Mutations in an antibody Fv against a LuxR-related regulator

The target was a LuxR C-terminal-related transcriptional regulator from Kitasatospora.

Target sequence: MTAVDDALGDLRTSASRIGSLSDRQEEVLHLLVLDLSNQQVADHLGITERTVKAHVAALMDRLGVHSRLRLAMVALYHRMTTVPADNGHDANDRLDS

Starting Fv, numbered sequentially along each chain: VH: QVQLVQSGAEVKKPGSSVKVSCKASGGSSSNSILSWVRQAPGQGLEWMGWIARGVGLTNYAQKFQGRVIITADESSNTAYMELNSLKSEDTAVYYCAKLELLKDSSGKPSVAFALDIWGQGTMVTVSS VL: DIVLTQTPLSLPVSLGDQASISCRSSQSVRYSKGNTDLHWYLQKPGQSPKLLIYKVSNRASGVPDRFSGSGSGTDFTLKISRVEAEDLGVYFCSQETYSFISTFGAGTKLELK

Structure prediction before any mutation:
């Protein structure tokens, strides 16, 4: 029971850190909800695969996770539990612009 | 190239359950968000929920919470939507649709999420 | 809880007419610097919906340039410059929320007079 509670707490903690990401890191993170390859992310963002790898590594470090599957889980959890701001508060990515 | 092929039409009695399958073929993605959308005869489209395959997370419309169960079998590349306690108003065509990442056709870098690949639909008729 | 209101619900036309379909969203929800994803679908009789326009104004693959989308905030428009027989059917606007909830308008039936 304690290990399960810690895992859930870790997921919430990781998701709470999304607001501290740079705009580019947040863009990369939200593409990972589809578990795209680094090349697919690079193609969509118009950047190099090497740059995507660097972003993914930074995301794992900043969000405290150790796999791309966990990054996808954190991103999806955040999207499922977050009510986007209506008053100009920037809480989401730039993919829609 | 990716295709979504759904199970065949079903006739059900009120109070029973239906389980519709949706198999992805012609592609290699094991990771996707697969939505279920229904359409009653002569009516519009109604989102029921989605599953994030690979991750295993689901999100259900409040209207169907407690009656719908969306699952996936990764080994067969097949997703399922089960609707319980069927009523006559559940008579509809049920679609699975895959959320896709689309590039901006105007030449600017852009990303859009849209339901771009749809199954052929499964007619479910609920009658006594 | 976004509601999309389409007008008109039925649009009788002659071939070659210009057609215009409106979609109004009950909310304007901003993620960072843009609107939520608003899309248009065409459903022909007996067929699945087909994506026509995505993110307000981008034509999907294979969609002719007589189709155009525009709008911002809560008000969006699909225009067909010259209606052809293959354009007949029901048009739906759709919006994907941040949680990937798909919301659909009630539809506009484009039909011959």
């Amino acid at each position: 029971m304690t290990a399960v509670d810690d895992a859930l707490g870790d997921l919430r903690t990781s998701a709470s850190r999304i607001g501290s990401l740079s705009d580019r890191q947040e863009e990369v993170l939200h593409l990972l909800v589809l578990d795209l390859s680094n090349q697919q992310v690079a193609d969509h963002l118009g950047i190099t695969e090497r740059t995507v790898k660097a972003h993914v590594a930074a995301l794992m470090d900043r969000l405290g996770v150790h796999s791309r599957l966990r990054l996808a889980m954190v991103a999806l959890y955040h999207r499922m539990t977050t009510v986007p701001a209506d008053n100009g508060h920037d809480a989401n990515d730039r993919l829609d612009s | 190239q990716v295709q979504l092929v759904q199970s065949g039409a079903e006739v059900k009695k009120p109070g029973s359950s239906v389980k519709v399958s949706c198999k992805a073929s012609g592609g290699s993605s094991s990771n996707s968000i697969l939505s279920w959308v229904r359409q009653a005869p002569g009516q519009g489209l109604e989102w029921m929920g989605w599953i994030a395959r690979g991750v295993g997370l689901t999100n259900y419309a409040q209207k169907f919470q407690g009656r719908v169960i969306i699952t996936a079998d990764e080994s067969s590349n097949t997703a399922y939507m089960e609707l319980n306690s069927l009523k006559s108003e559940d008579t509809a065509v049920y679609y699975c649709a895959k959320l896709e990442l689309l590039k901006d056709s105007s030449g600017k870098p852009s990303v859009a999420f849209a339901l771009d690949i749809w199954g052929q639909g499964t007619m479910v008729t609920v009658s006594s | 809880d976004i509601v999309l209101t389409q007008t008109p619900l039925s649009l009788p036309v002659s071939l070659g007419d210009q057609a215009s379909i409106s979609c109004r969203s009950s909310q304007s929800v901003r993620y960072s610097k843009g609107n939520t994803d608003l899309h248009w679908y065409l459903q022909k009789p007996g067929q699945s919906p087909k994506l026509l326009i995505y993110k307000v104004s981008n034509r999907a693959s294979g969609v002719p340039d007589r189709f155009s989308g525009s709008g911002s905030g809560t008000d969006f428009t699909l225009k067909i410059s010259r209606v052809e027989a293959e354009d007949l059917g029901v048009y739906f606007c759709s919006q994907e929320t941040y949680s990937f909830i798909s919301t659909f308008g009630a539809g506009t039936k484009l039909e011959l007079k």

Every structure and binding outcome described here was predicted by computation, and none was measured.

1. The first round tried VL F100I, and predicted affinity fell. In CDR-L3, the phenylalanine had rested against target Val33 and Arg79, whereas isoleucine reached only Arg79. The shorter, branched side chain probably could not span the same surface, and new CDR-H3 contacts with target Leu34 and His44 did not compensate. The starting design remained the parent.

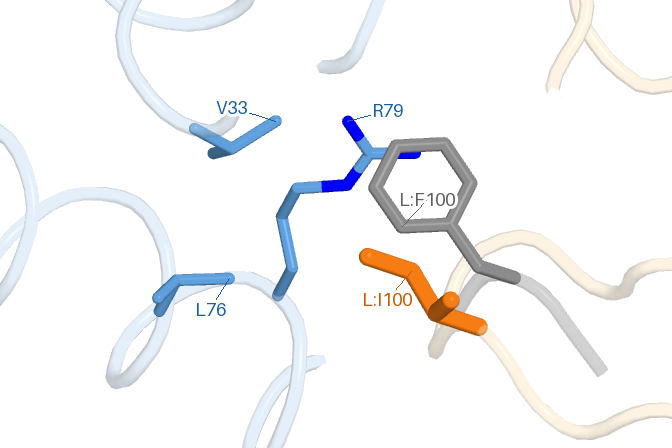
VL F100I, with the old side chain in gray, the new one in orange, and target Val33, Leu76 and Arg79 in blue. Each close-up shows one of several predicted models, with close polar atoms joined by dashes; the text counts only contacts that most of the models share.

2. VH G54F/V111I was predicted to bind better and became the parent. In CDR-H2, the glycine had only grazed target Leu69, while the new ring lay against Val33, Asp35 and Ala72. In CDR-H3, isoleucine kept the valine's contact with target Leu31 and added Glu27. The pose shifted, bringing VL Phe100 onto target Leu76 as VH Val55 left it, and separating VH Leu57 from target Met80. Both mutations plausibly buried more surface, but neither was tested alone.

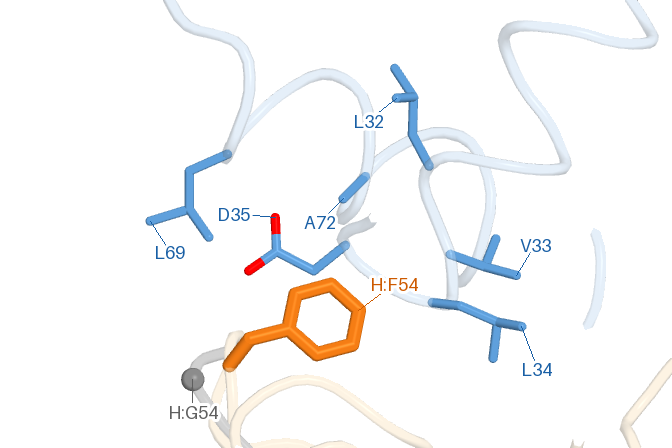
VH G54F with target Leu32, Val33, Leu34, Asp35, Leu69 and Ala72.

3. With VH L101P, predicted affinity rose, and the mutation was carried forward. Proline retained the leucine's contacts with target Leu31 and His44 and added Leu34 and Leu36. Its compact ring may have fitted this leucine-rich patch more closely while stiffening CDR-H3. The gain came despite the loss of a hydrogen bond from VL Ser99 to the backbone of target Arg79.

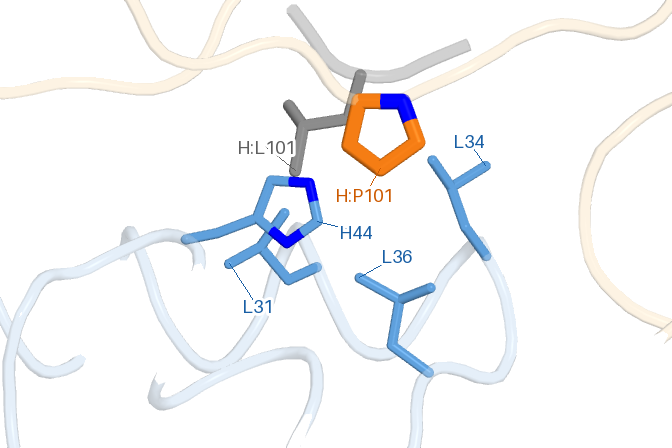
VH L101P with target Leu31, Leu34, Leu36 and His44.

4. VL S99T underperformed the parent in silico by a wide margin. Serine and threonine alike only skimmed target Arg79 and Met80, but the pose moved, and neighbouring VL Tyr98 lost both its hydrogen bond and its packing with target His78. The β-branched threonine may have disturbed the CDR-L3 conformation that positioned the tyrosine.

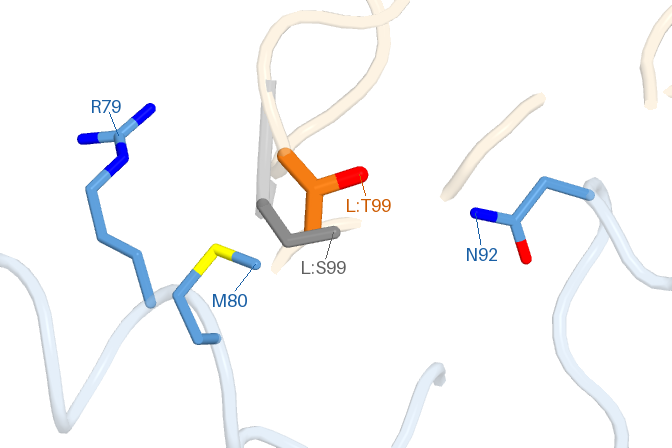
VL S99T with target Arg79, Met80 and Asn92.

5. VH P101E was predicted to bind worse. Glutamate still met target Leu31, Leu34 and Leu36 but gave up His44. Placing a carboxylate among leucines probably carried a desolvation cost, and the loop also lost proline's backbone restraint.

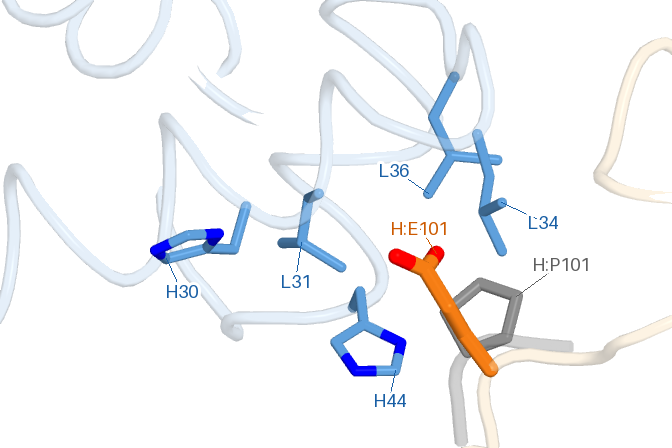
VH P101E with target His30, Leu31, Leu34, Leu36 and His44.

6. VH T58I left predicted affinity about the same and was not kept. This CDR-H2 threonine had lain at the fringe of target Met80, and isoleucine made no lasting contact, so there was apparently little at stake. A new contact between VH Val55 and target Ala72 brought no evident benefit.

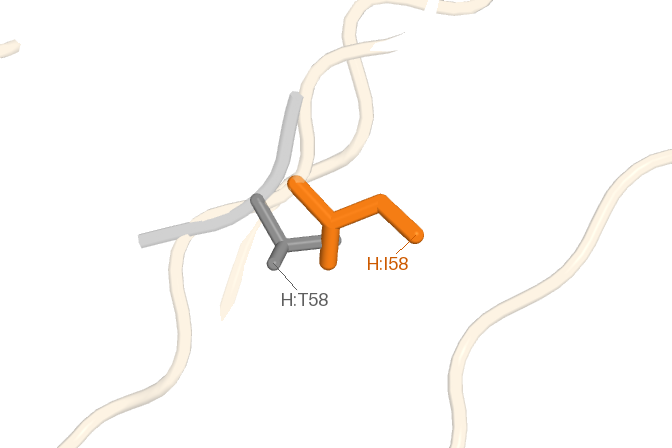
VH T58I, with no target residue near enough to be drawn.

7. VL Y98D/F100E was far inferior by the score. In the parent, VL Tyr98 had hydrogen-bonded to target His30 and His78, made a backbone hydrogen bond to Arg79, and nestled against His78, Arg79 and Thr82. VL Phe100 had covered target Val33, Leu76 and Arg79. The variant could not be placed reliably, so its contacts were unknown. Exchanging both aromatic rings for acids probably removed essential packing, however attractive the target's arginine might have seemed as a partner.

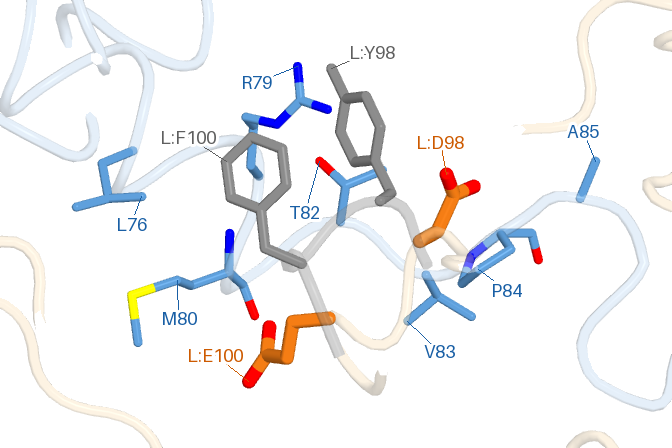
VL Y98D/F100E laid onto the parent's pose, with target Leu76, Arg79, Met80 and Thr82 through Ala85.

8. VH S32A performed on a par with the parent in silico and was set aside. In CDR-H1, alanine settled against target Leu34, which serine had only brushed, but this small hydrophobic contact made no appreciable difference.

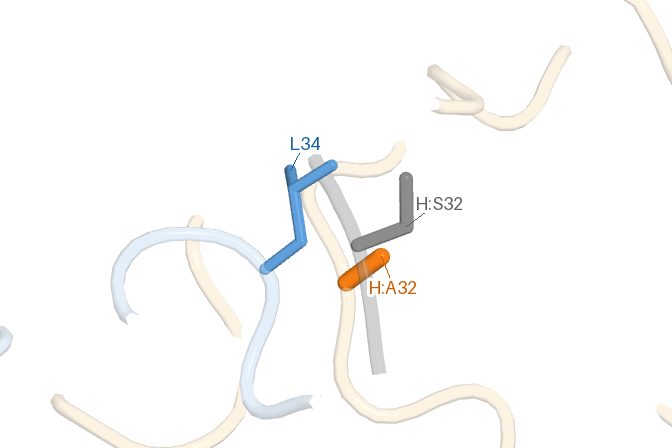
VH S32A with target Leu34.

9. VH S30G was predicted to bind about as well as the parent, which stayed in place. The serine had made marginal contact with target Asp35, and glycine made none that persisted. This CDR-H1 side chain seemed dispensable.

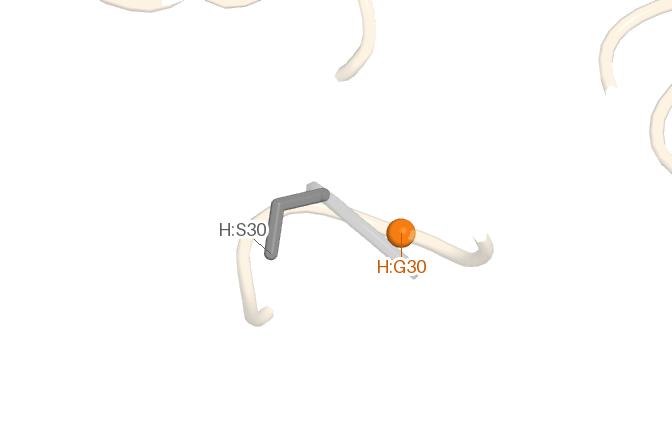
VH S30G, with the parent laid onto the new pose and no target residue close enough to show.

10. With VH P109V, predicted affinity fell. Valine leaned on target Glu27, which proline had scarcely reached. VH Ser32 also gained a hydrogen bond to the backbone of target Val33, and VH Leu57 regained target Met80. These added contacts did not explain the decline; perhaps the proline had been helping to shape CDR-H3.

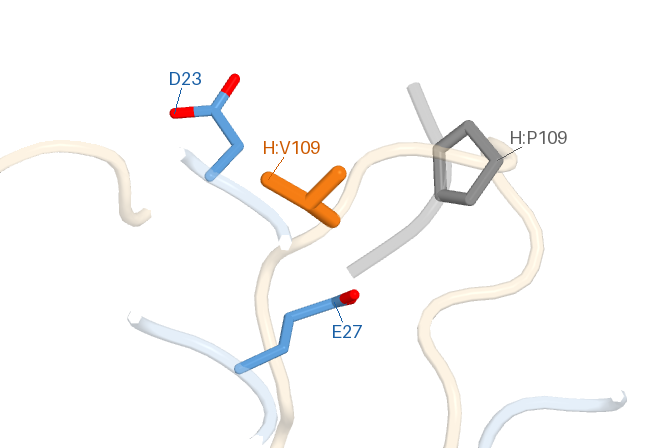
VH P109V with target Asp23 and Glu27, the parent laid onto the new pose.

11. VH I33Y was roughly equivalent by the score and was not adopted. Tyrosine kept the isoleucine's contact with target Leu34 and extended to Leu76. VL Arg30 gained a backbone-to-backbone hydrogen bond with target Ala85, and VL Ser99 closed on target Met80. However, VH Val55, Leu57 and Asn59 lost target Met73, Leu76 and Met80, respectively. The larger ring seemed to redistribute packing without improving it.

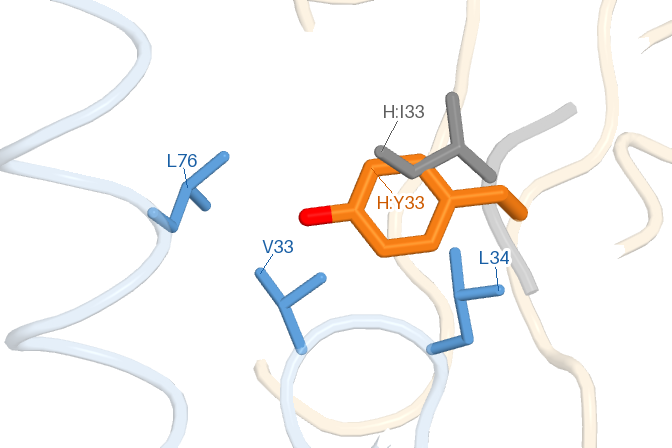
VH I33Y with target Val33, Leu34 and Leu76.

12. After VH L99I, predicted affinity was essentially unchanged, and the parent was retained. Either isomer made only glancing contact from CDR-H3 to target Leu34. VL Tyr98 lost its hydrogen bond to target His78, which suggested that losing this bond alone was not enough to explain the large drop in round 4.

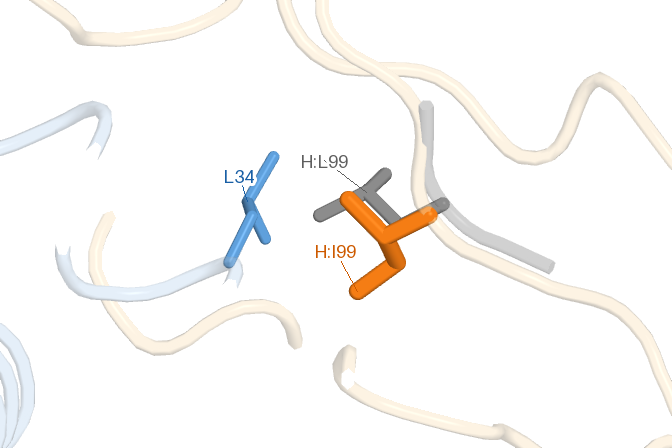
VH L99I with target Leu34.

13. VH S32G outperformed the parent in silico and replaced it. Serine had brushed target Leu34, and glycine lay just as lightly along Val33, Leu34 and Asp35. The firmer gains were elsewhere: VH Asn31 formed a hydrogen bond to target Asp35, and VH Val55 reached target Ala72. Since alanine had been neutral here, glycine's backbone freedom or lack of a side chain may have let CDR-H1 settle. The hydrogen bond was the likelier contributor, because the Ala72 contact had appeared without benefit in round 6.

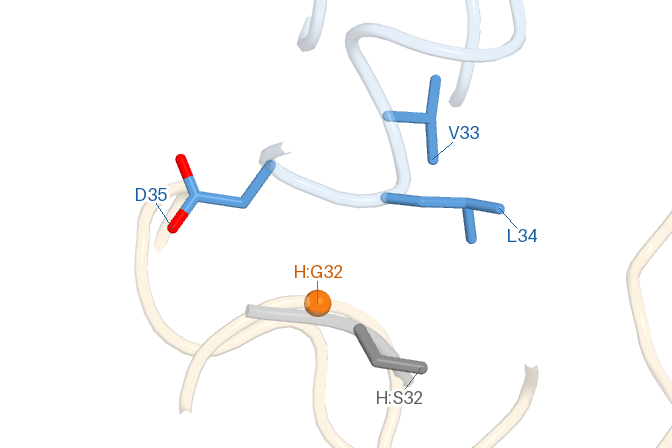
VH S32G with target Val33, Leu34 and Asp35.

14. VL F100L was predicted to bind far worse. Phenylalanine had bridged target Leu76 and Arg79, but leucine held only Arg79. The pose changed, with VH Val55 leaving target Leu69 and Ala72, and VH Leu57 leaving target Leu76. New contacts, including a salt bridge from VL Asp37 to target Arg79, did not make up the loss. Together with round 1, this suggested that the site needed the ring's reach and flat shape as well as its hydrophobicity.

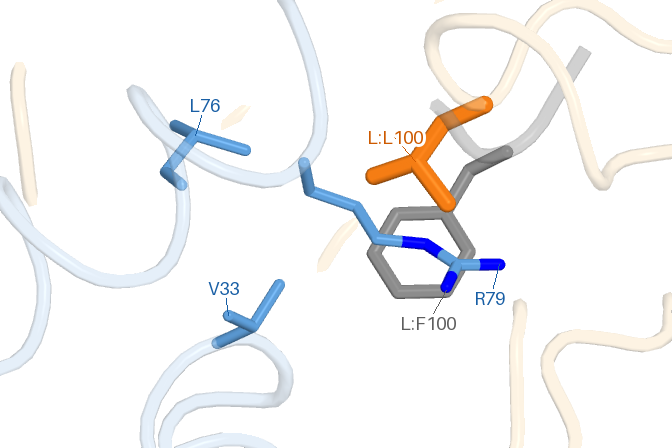
VL F100L with target Val33, Leu76 and Arg79.

15. With VH S110R/VL F100L, predicted affinity fell sharply. In CDR-H3, arginine merely exchanged the serine's faint contact with target Glu27 for one with His44, while the VL leucine again kept target Arg79 and lost Leu76. In the altered pose CDR-H3 gained contacts, but VH Ile33 left target Leu34, VH Val55 left target Ala72, and VL Tyr98 lost its hydrogen bond to target His78. VL F100L alone had been enough for a large fall, and the arginine did not rescue it.

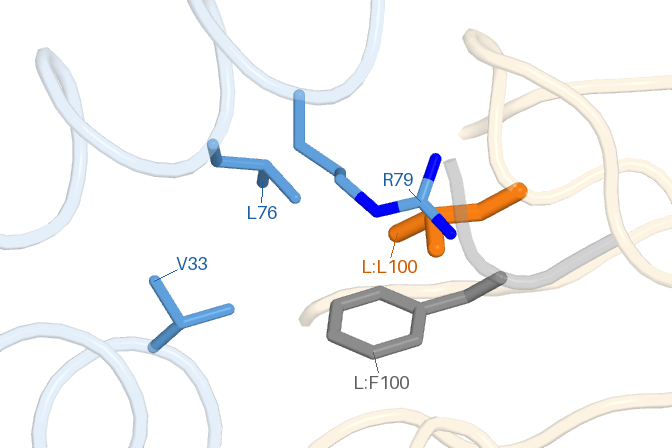
VL F100L in the double mutant, with target Val33, Leu76 and Arg79.

The best design was that of round 13, carrying VH S32G/G54F/L101P/V111I and an unchanged VL. It was predicted to bind far better than the start, although confidence in its modelled interface was only moderate.

Final Fv: VH: QVQLVQSGAEVKKPGSSVKVSCKASGGSSSNGILSWVRQAPGQGLEWMGWIARFVGLTNYAQKFQGRVIITADESSNTAYMELNSLKSEDTAVYYCAKLEPLKDSSGKPSIAFALDIWGQGTMVTVSS VL: DIVLTQTPLSLPVSLGDQASISCRSSQSVRYSKGNTDLHWYLQKPGQSPKLLIYKVSNRASGVPDRFSGSGSGTDFTLKISRVEAEDLGVYFCSQETYSFISTFGAGTKLELK

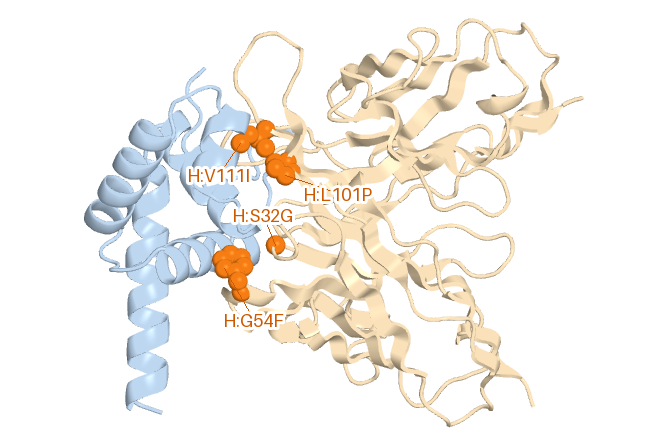
The final complex, with the target in pale blue, the binder in pale orange, and side chains that differ from the start as orange spheres.

Overall, the predictions favored close hydrophobic packing on the target's helices. Target Leu31 and Leu34 were covered by compact VH Pro101 together with VH Ile33, Ile111 and Phe113. The target surface formed by Leu69, Ala72, Met73, Leu76 and Met80 took the aromatic and aliphatic side chains of VH Trp50, Phe54, Val55 and Leu57. Around target His78 and Arg79, the preference was for aromatic VL Tyr98 and Phe100, with serine between them.

Polar contacts completed the modelled interface. VH Asn31, with glycine favored beside it, hydrogen-bonded to target Asp35, VH Lys103 bonded to the backbone of target Asp43, and VL Lys33 formed salt bridges with target Asp23 and Glu26, though none of these polar residues was itself mutated. The predictions disfavored aliphatic replacements for VL Phe100, paired acids in place of the CDR-L3 rings, threonine at VL 99, glutamate at VH 101 and valine at VH 109. Added contacts did not reliably raise predicted affinity, and the variants that advanced all kept the aromatic CDR-L3 sequence intact.